The target is a bacterial ATP-binding cassette domain-containing protein.

Target sequence: LSVEENLTAVARPGPWTADRVFGLFPRLAERRHHAGSALSGGEQQMLAIGRALATNPKLLLLDEPTEGLAPIIVQEVLAAIARLLCE

Starting binder sequence: SNNKMLVLVREKDGKVKMLLLDLSKGSASAEEVEGGEEFFEVLAEAGPVEDSELFEKIKGMNEEELKKEFEKRGIKVPDRVLKRIVEALKALQ

Modelled complex:
Amino acid sequence: LSVEENLTAVARPGPWTADRVFGLFPRLAERRHHAGSALSGGEQQMLAIGRALATNPKLLLLDEPTEGLAPIIVQEVLAAIARLLCE
Amino acid sequence: SNNKMLVLVREKDGKVKMLLLDLSKGSASAEEVEGGEEFFEVLAEAGPVEDSELFEKIKGMNEEELKKEFEKRGIKVPDRVLKRIVEALKALQ
């Protein structure tokens, strides 16, 4: 399955769509038509987080994401929210 | 249904950051939470899904009820942290 298909296959109704996940992780957006198996380990973790967001849970737990990813997640989630409001 | 999500991130050093996202208002807050590790562990062990029986139970608790629930599990949480947790859980509703 492509990266995009991996996101849409698990998607549930809600504000977090595949497009918003791509806004959070531009590296995934660059590879949206690539096979998910072709991603690096860090990119595969970004995809796993994106899949979780796309289910639109009320509560999301991230346990020891790869080194450096946690600060990126915080900053990119805040940036993604700001961008969604400007649209 | 609502545009709110609570995200807990446990980092390698054991610190927990809590993000409350509100897509309807375009706001997000992020803070490092003392005692958040214990909160994270309770939620992670409570069940296999986000809507675990424990999570449903605690999301309606006030500070005193939540404090007692943590104490039953051997967890001490400062009152300031309990207040923030209760506020975050209420914001999800």

All structures here are predictions, and every binding outcome is computed from them rather than measured.

## Step 1: Leu8 to Ile

Changing Leu8 to Ile in the binder's first strand leaves predicted binding essentially unchanged. Both residues make backbone hydrogen bonds with target Leu60 and Leu62 and rest against Leu61. Isoleucine also reaches target Leu59, while binder Phe55 loses that contact. The strand pairing seems to accept either aliphatic side chain. The starting design remains the current lead.

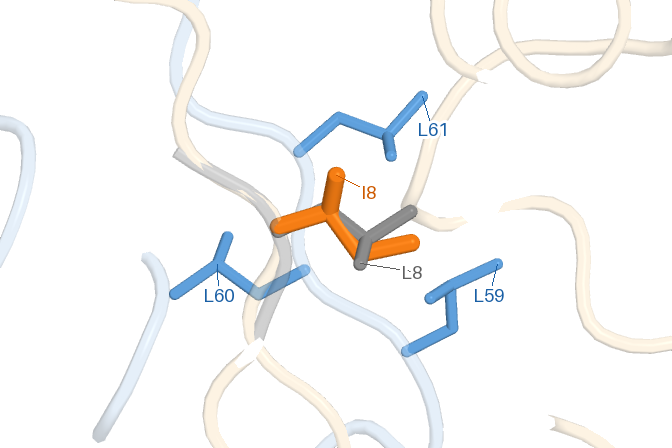
Binder Leu8 to Ile, with the old side chain in gray, the new one in orange, and target Leu59, Leu60 and Leu61 in blue. Each close-up shows one of several predicted models, with close polar atoms joined by dashes; the description keeps to bonds found in a majority of the models.

## Step 2: Phe40 to Pro

Phe40 to Pro, in the binder's first helix, is strongly disfavored by the calculation. The phenylalanine lies against target Leu61, Leu62 and Asp63, whereas the variant cannot be placed reliably on the target. Proline removes the aromatic ring and tends to disrupt helices, and either effect could be responsible.

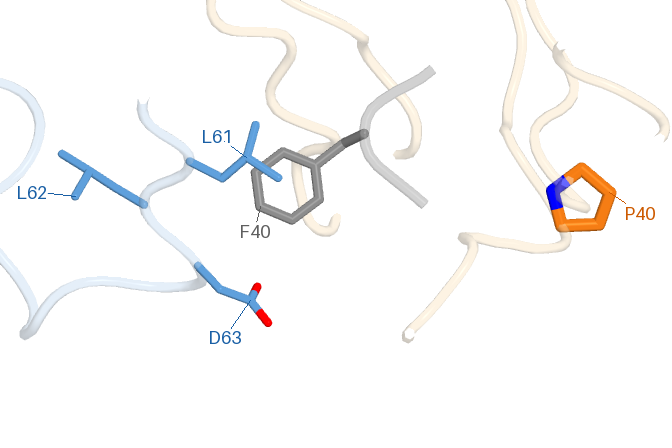
Binder Phe40 to Pro, overlaid on the current lead's pose beside target Leu61, Leu62 and Asp63.

## Step 3: Phe40 to Glu

With binder Phe40 changed to Glu, predicted binding is greatly reduced, and again no dependable complex emerges. Glutamate suits a helix, so the loss of the ring is the likelier common cause. In the existing pose, its negative charge would also sit poorly beside target Leu61, Leu62 and the acidic Asp63.

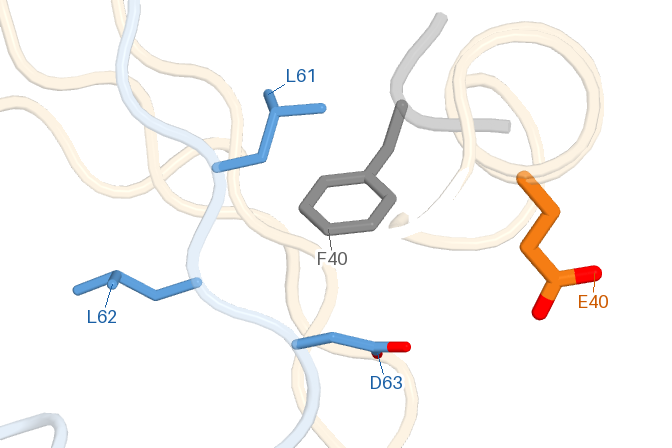
Binder Phe40 to Glu, superimposed on the current lead's pose near target Leu61, Leu62 and Asp63.

## Step 4: Leu92 to Asp

The calculation strongly disfavors Leu92 to Asp in the binder's fourth helix. Leucine only grazes target Lys58, and aspartate makes fuller contact with it. Elsewhere, however, binder Leu21 loses target Val77, and binder Leu23 loses target Ile81. The new charge may disturb the binder's own packing and shift how it sits.

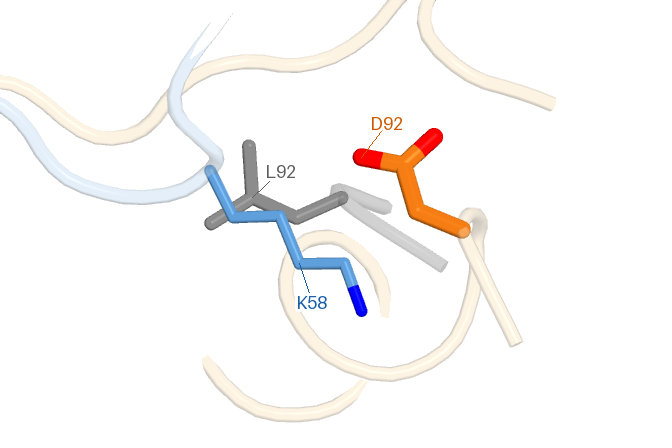
Binder Leu92 to Asp near target Lys58, with the earlier binder overlaid on the new pose.

## Step 5: Val7 to Leu and Asp51 to Lys

Val7 to Leu in the binder's first strand comes with Asp51 to Lys in its second helix, and predicted binding is greatly improved. Valine contacts target Leu60, while the longer leucine spans Leu60 and Leu62. Binder Asp51 has no consistent target partner, and its replacement only brushes target Leu61.

Farther away, binder Ala28 gains target Leu84 and Leu85, and binder Leu92 forms a backbone hydrogen bond to target Lys58. Contacts from binder Met5 to target Asn56 and from binder Val9 to target Pro65 disappear. Fuller hydrophobic packing is a plausible reason for the gain, but this step cannot separate the edits. Both are carried forward in the current lead.

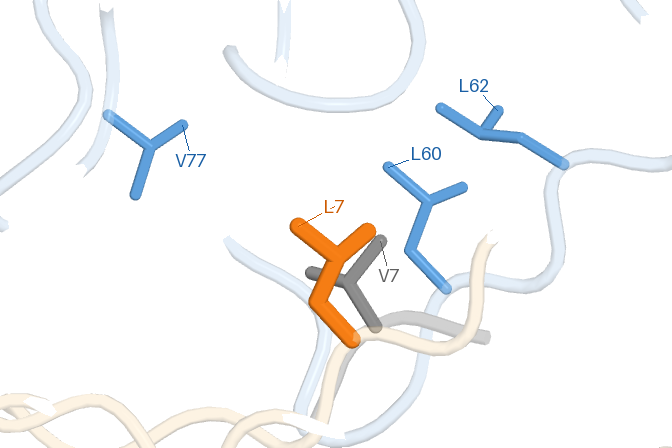
Binder Val7 to Leu, with target Leu60, Leu62 and Val77.

## Step 6: Leu8 to Asn

Binder Leu8 to Asn sharply reduces predicted binding. Leu8 pairs through its backbone with target Leu60 and Leu62, but the variant has no trustworthy bound arrangement. Asparagine could in principle make the same bonds, though it is polar and less inclined to form strands. Since isoleucine is tolerated, the pairing probably depends on a hydrophobic side chain here.

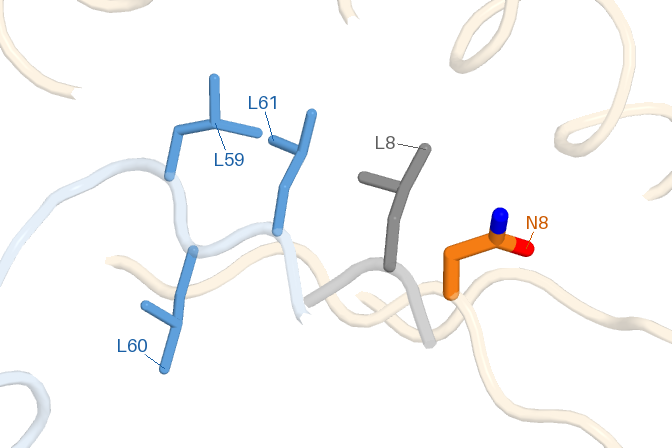
Binder Leu8 to Asn, placed on the current lead's pose beside target Leu59, Leu60 and Leu61.

## Step 7: Leu6 to Phe and Leu23 to Asn

Together, Leu6 to Phe in the binder's first strand and Leu23 to Asn in a binder loop are strongly disfavored by the calculation. Phe6 keeps the backbone bonds to target Lys58 and Leu60 and the contact with Leu59. Leu23 covers target Pro15, Trp16, Ile81 and Leu84, of which asparagine retains only Pro15. Binder Leu92 also loses its bond to target Lys58. Uncovering the nonpolar patch looks like the main cost, although Phe6 may contribute.

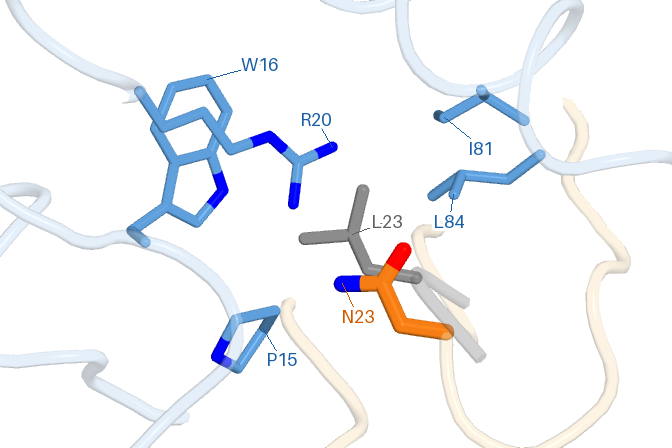
Binder Leu23 to Asn, with target Pro15, Trp16, Arg20, Ile81 and Leu84.

## Step 8: Phe55 to Val

Phe55 to Val, in the binder's second helix, reduces predicted binding. The ring touches target Lys58 and Leu59, while the smaller valine reaches only Leu59. Binder Met5 and Ala28 lose target Leu60 and Leu84, respectively, and binder Val9 trades target Ala70 for Pro65. The penalty may reflect these scattered changes as much as the local one.

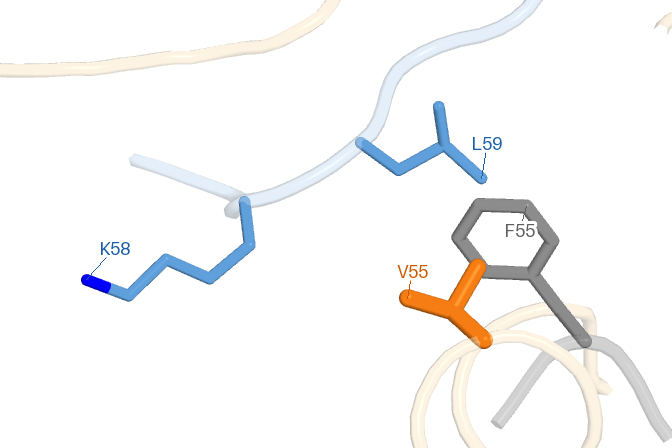
Binder Phe55 to Val beside target Lys58 and Leu59.

## Step 9: Asn3 to Asp and Leu7 to Val

Asn3 to Asp in the binder's opening loop, combined with the reversal of Leu7 to Val, is disfavored by the calculation. Either residue at binder position 3 only skims target Pro15, and here valine still contacts target Leu60 and Leu62, so the local contacts explain little. Two gains from step 5 do vanish: binder Ala28 against target Leu84, and the bond from binder Leu92 to target Lys58. Neither edit can be blamed alone.

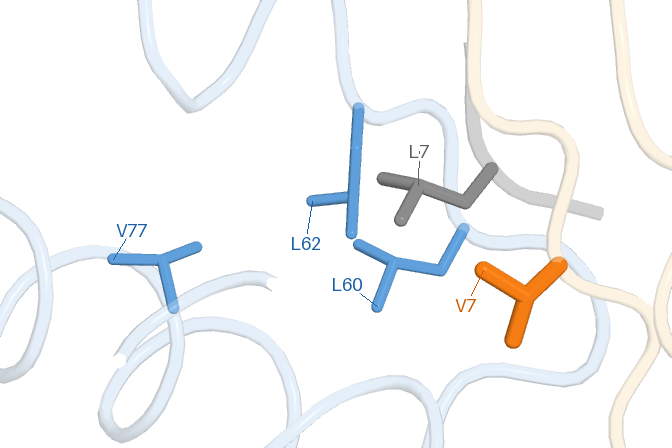
Binder Leu7 to Val, with target Leu60, Leu62 and Val77.

## Step 10: Leu23 to Phe

Changing binder Leu23 to Phe improves predicted binding. The loop residue keeps target Pro15, Trp16, Ile81 and Leu84 and now reaches Arg20 as well, with no contact changes elsewhere. A broad aromatic ring probably covers this largely nonpolar patch more fully, and such rings also sit well against arginine. Phe23 joins Leu7 and Lys51 in the current lead.

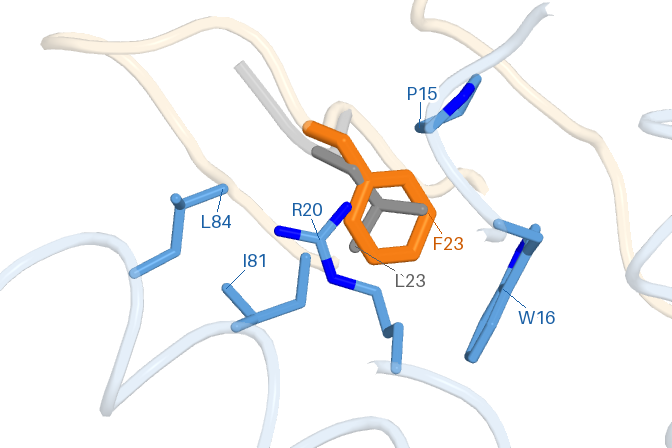
Binder Leu23 to Phe among target Pro15, Trp16, Arg20, Ile81 and Leu84.

## Step 11: Lys4 to Leu

After Lys4 to Leu in the binder's first strand, predicted binding is much reduced. Both side chains make only glancing contact with target Lys58, which does not explain the result. The losses lie elsewhere: binder Ser1 gives up a backbone hydrogen bond to target Lys58, and binder Lys17 and Phe23 lose target Val74 and Arg20, respectively. The effect may therefore be indirect.

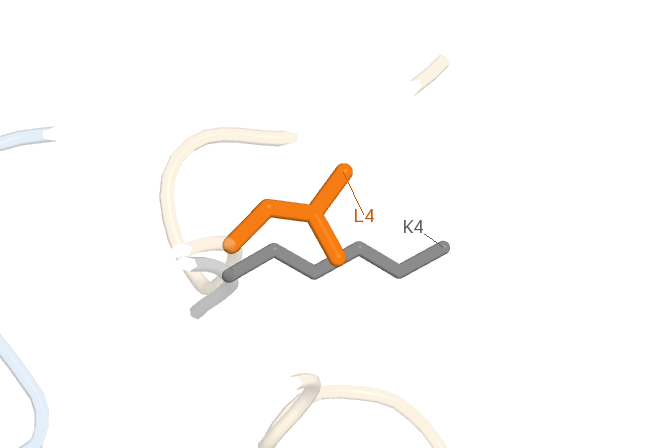
Binder Lys4 to Leu, with no target residue near enough to be drawn.

## Step 12: Phe23 to Leu and Ile75 to Val

The binder loop edits Phe23 to Leu and Ile75 to Val together reduce predicted binding. Leucine gives up target Arg20, and binder Glu11 loses target Ala70. Binder position 75 has no persistent target contact in either form. The result mirrors step 10 and points to the missing ring, though an internal effect of Val75 remains possible.

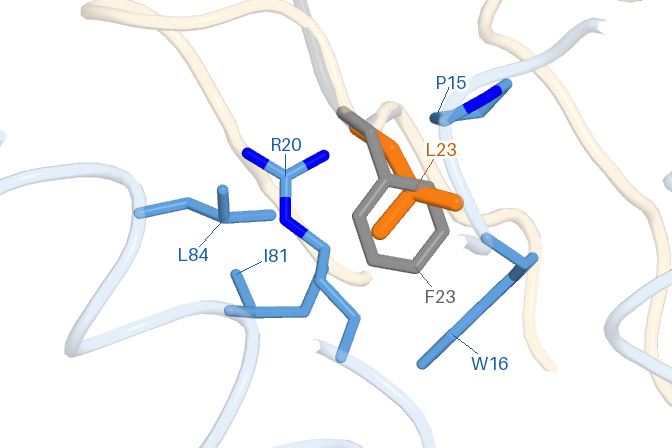
Binder Phe23 to Leu, with target Pro15, Trp16, Arg20, Ile81 and Leu84.

## Step 13: Leu7 to Val and Val9 to Ile

Leu7 to Val and Val9 to Ile, both in the binder's first strand, are heavily disfavored by the calculation. Val7 keeps target Leu60 but loses Leu62. Ile9 holds target Leu62 and Pro65 while exchanging Ala70 for Ile81. Binder Met5, Glu11 and Lys17 lose target Leu60, Ala70 and Val74, respectively. Moving bulk along the strand may change how the binder seats, but the two effects cannot be separated.

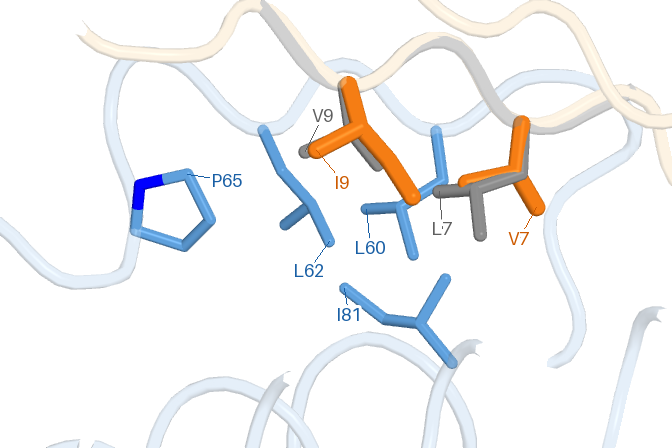
Binder Val9 to Ile and Leu7 to Val near target Leu60, Leu62, Pro65 and Ile81, with the earlier binder overlaid on the new pose.

## Step 14: Phe55 to Val

Binder Phe55 to Val, now made alongside Phe23, leaves predicted binding about the same. Both side chains contact target Leu59, and nothing is lost elsewhere. Unlike in step 8, the ring has no packing against target Lys58 to give up, so the cost of this edit appears to depend on the surrounding design. The current lead keeps Phe55.

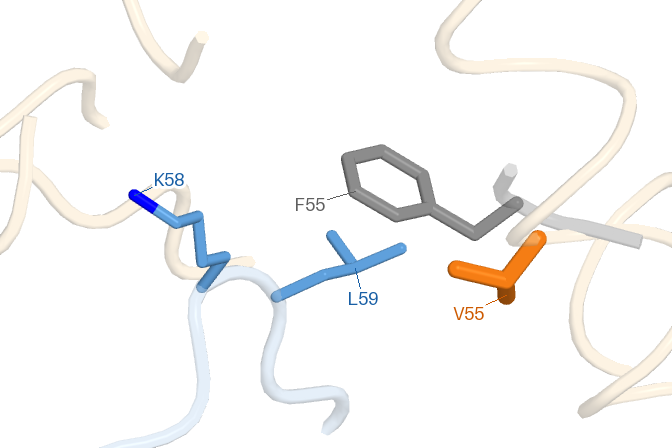
Binder Phe55 to Val next to target Lys58 and Leu59.

## Step 15: Arg10 to Lys

Arg10 to Lys in the binder's first strand is neither clearly favored nor disfavored by the calculation. Lysine preserves the backbone bonds to target Leu62 and Glu64, stays against Asp63 and adds packing with Glu64. The salt bridge to target Asp63 disappears, as does binder Glu11's contact with target Ala70. Either the bridge contributes little or the new packing offsets it. Arg10 stays.

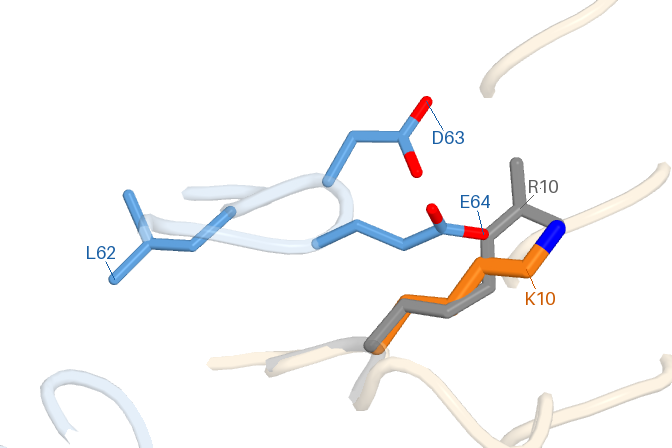
Binder Arg10 to Lys, with target Leu62, Asp63 and Glu64.

## Step 16: Phe23 to Asp

Binder Phe23 to Asp greatly reduces predicted binding. Aspartate forms a salt bridge with target Arg20 and still touches Pro15, but it abandons Trp16, Ile81 and Leu84. As with asparagine in step 7, a short polar side chain leaves the hydrophobic patch uncovered, and the charge pair apparently cannot compensate.

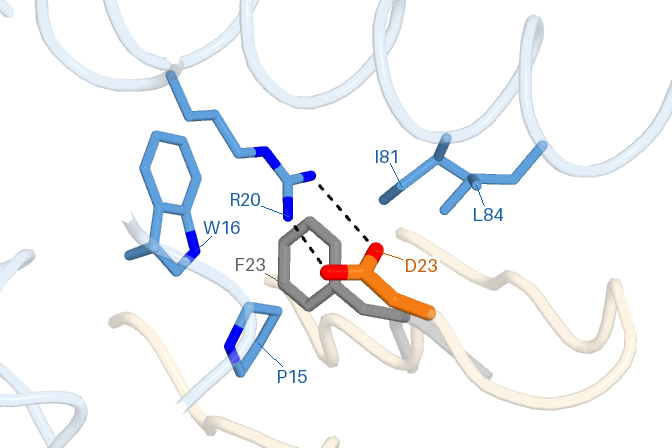
Binder Phe23 to Asp among target Pro15, Trp16, Arg20, Ile81 and Leu84.

## Step 17: Lys12 to Ser

With Lys12 changed to Ser in a binder loop, predicted binding is effectively unchanged. Lysine lightly brushes target Glu64 and Pro65, and serine brushes only Glu64. Despite the nearby acid, the positive charge seems to add little. The edit is not carried forward.

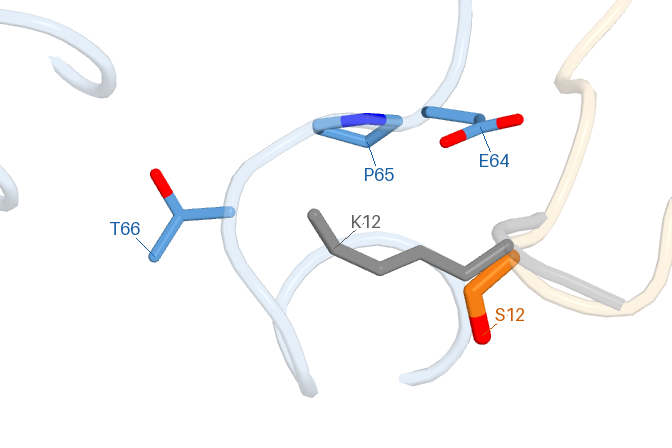
Binder Lys12 to Ser near target Glu64, Pro65 and Thr66.

## Step 18: Ala30 to Asn

Ala30 to Asn, in the binder's third strand, is strongly disfavored by the calculation. Alanine sits just within reach of target Leu78 and Ile81, and asparagine presses against Leu78. Binder Met5, Leu19 and Leu21 gain contacts, but binder Glu11, Lys17 and Phe23 lose target Ala70, Val74 and Arg20, respectively. A larger polar group may fit this nonpolar helix face poorly and displace the binder.

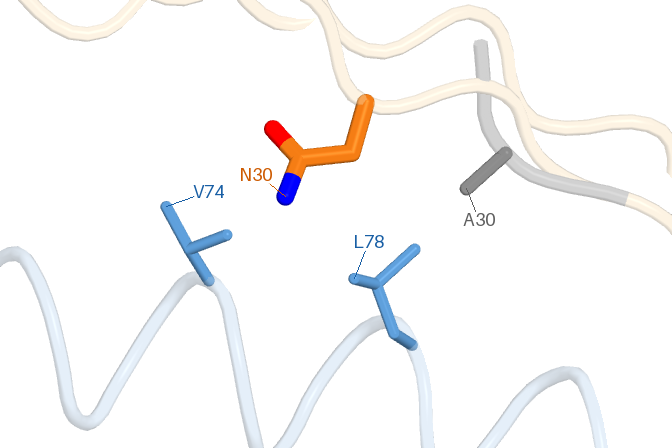
Binder Ala30 to Asn near target Val74 and Leu78, with the earlier binder superimposed on the new pose.

## Step 19: Phe40 to Val

Binder Phe40 to Val reduces predicted binding by a wide margin. Where the ring covers target Leu61, Leu62 and Asp63, valine scarcely reaches Leu61. Binder Phe23 and Ala28 also lose target Arg20 and Leu84, respectively. Taken with proline and glutamate, this suggests that the site needs size as well as hydrophobicity.

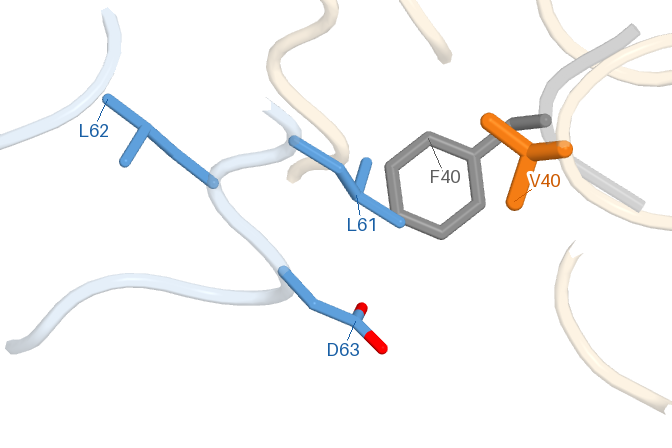
Binder Phe40 to Val beside target Leu61, Leu62 and Asp63.

## What the predictions favor

The best design overall comes from step 10 and carries Val7 to Leu, Leu23 to Phe and Asp51 to Lys. Its predicted binding is greatly improved over the start, and its interface is modelled with confidence.

Final binder sequence: SNNKMLLLVREKDGKVKMLLLDFSKGSASAEEVEGGEEFFEVLAEAGPVEKSELFEKIKGMNEEELKKEFEKRGIKVPDRVLKRIVEALKALQ

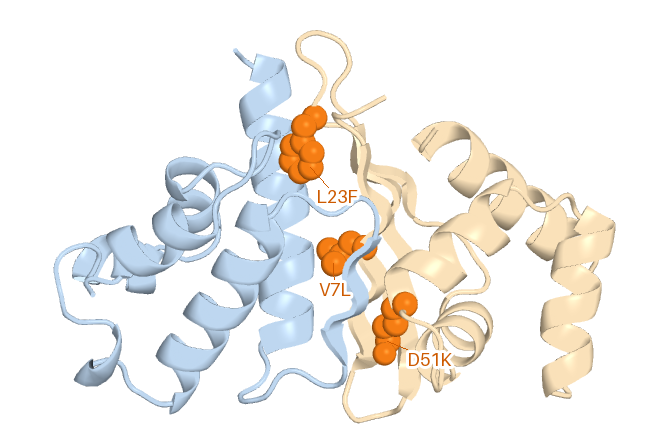
The whole final complex, with the target in pale blue, the binder in pale orange and the side chains that differ from the start as orange spheres.

The predictions favor a binder strand that pairs with the target from Lys58 to Glu64, using the backbone of binder positions 6, 8 and 10. Position 8 accepts leucine or isoleucine, and position 10 arginine or lysine. Leucine at 7 with valine at 9 is the preferred combination, although neither position is edited alone.

Two aromatic binder residues support this strand. Phe40 covers target Leu61 to Asp63, and every replacement tried is strongly disfavored. Phe23 covers target Pro15, Trp16, Arg20, Ile81 and Leu84, where it is favored over leucine and strongly favored over aspartate. Binder position 12 tolerates serine, while valine at 55 is tolerated only in the design containing Phe23.

The calculation argues against polar replacements at binder positions 8, 23, 30 and 40, even when they bring a new contact or salt bridge. It also favors keeping binder Lys4, Ala30 and Leu92: light contact with the target does not mean that a side chain is free to change.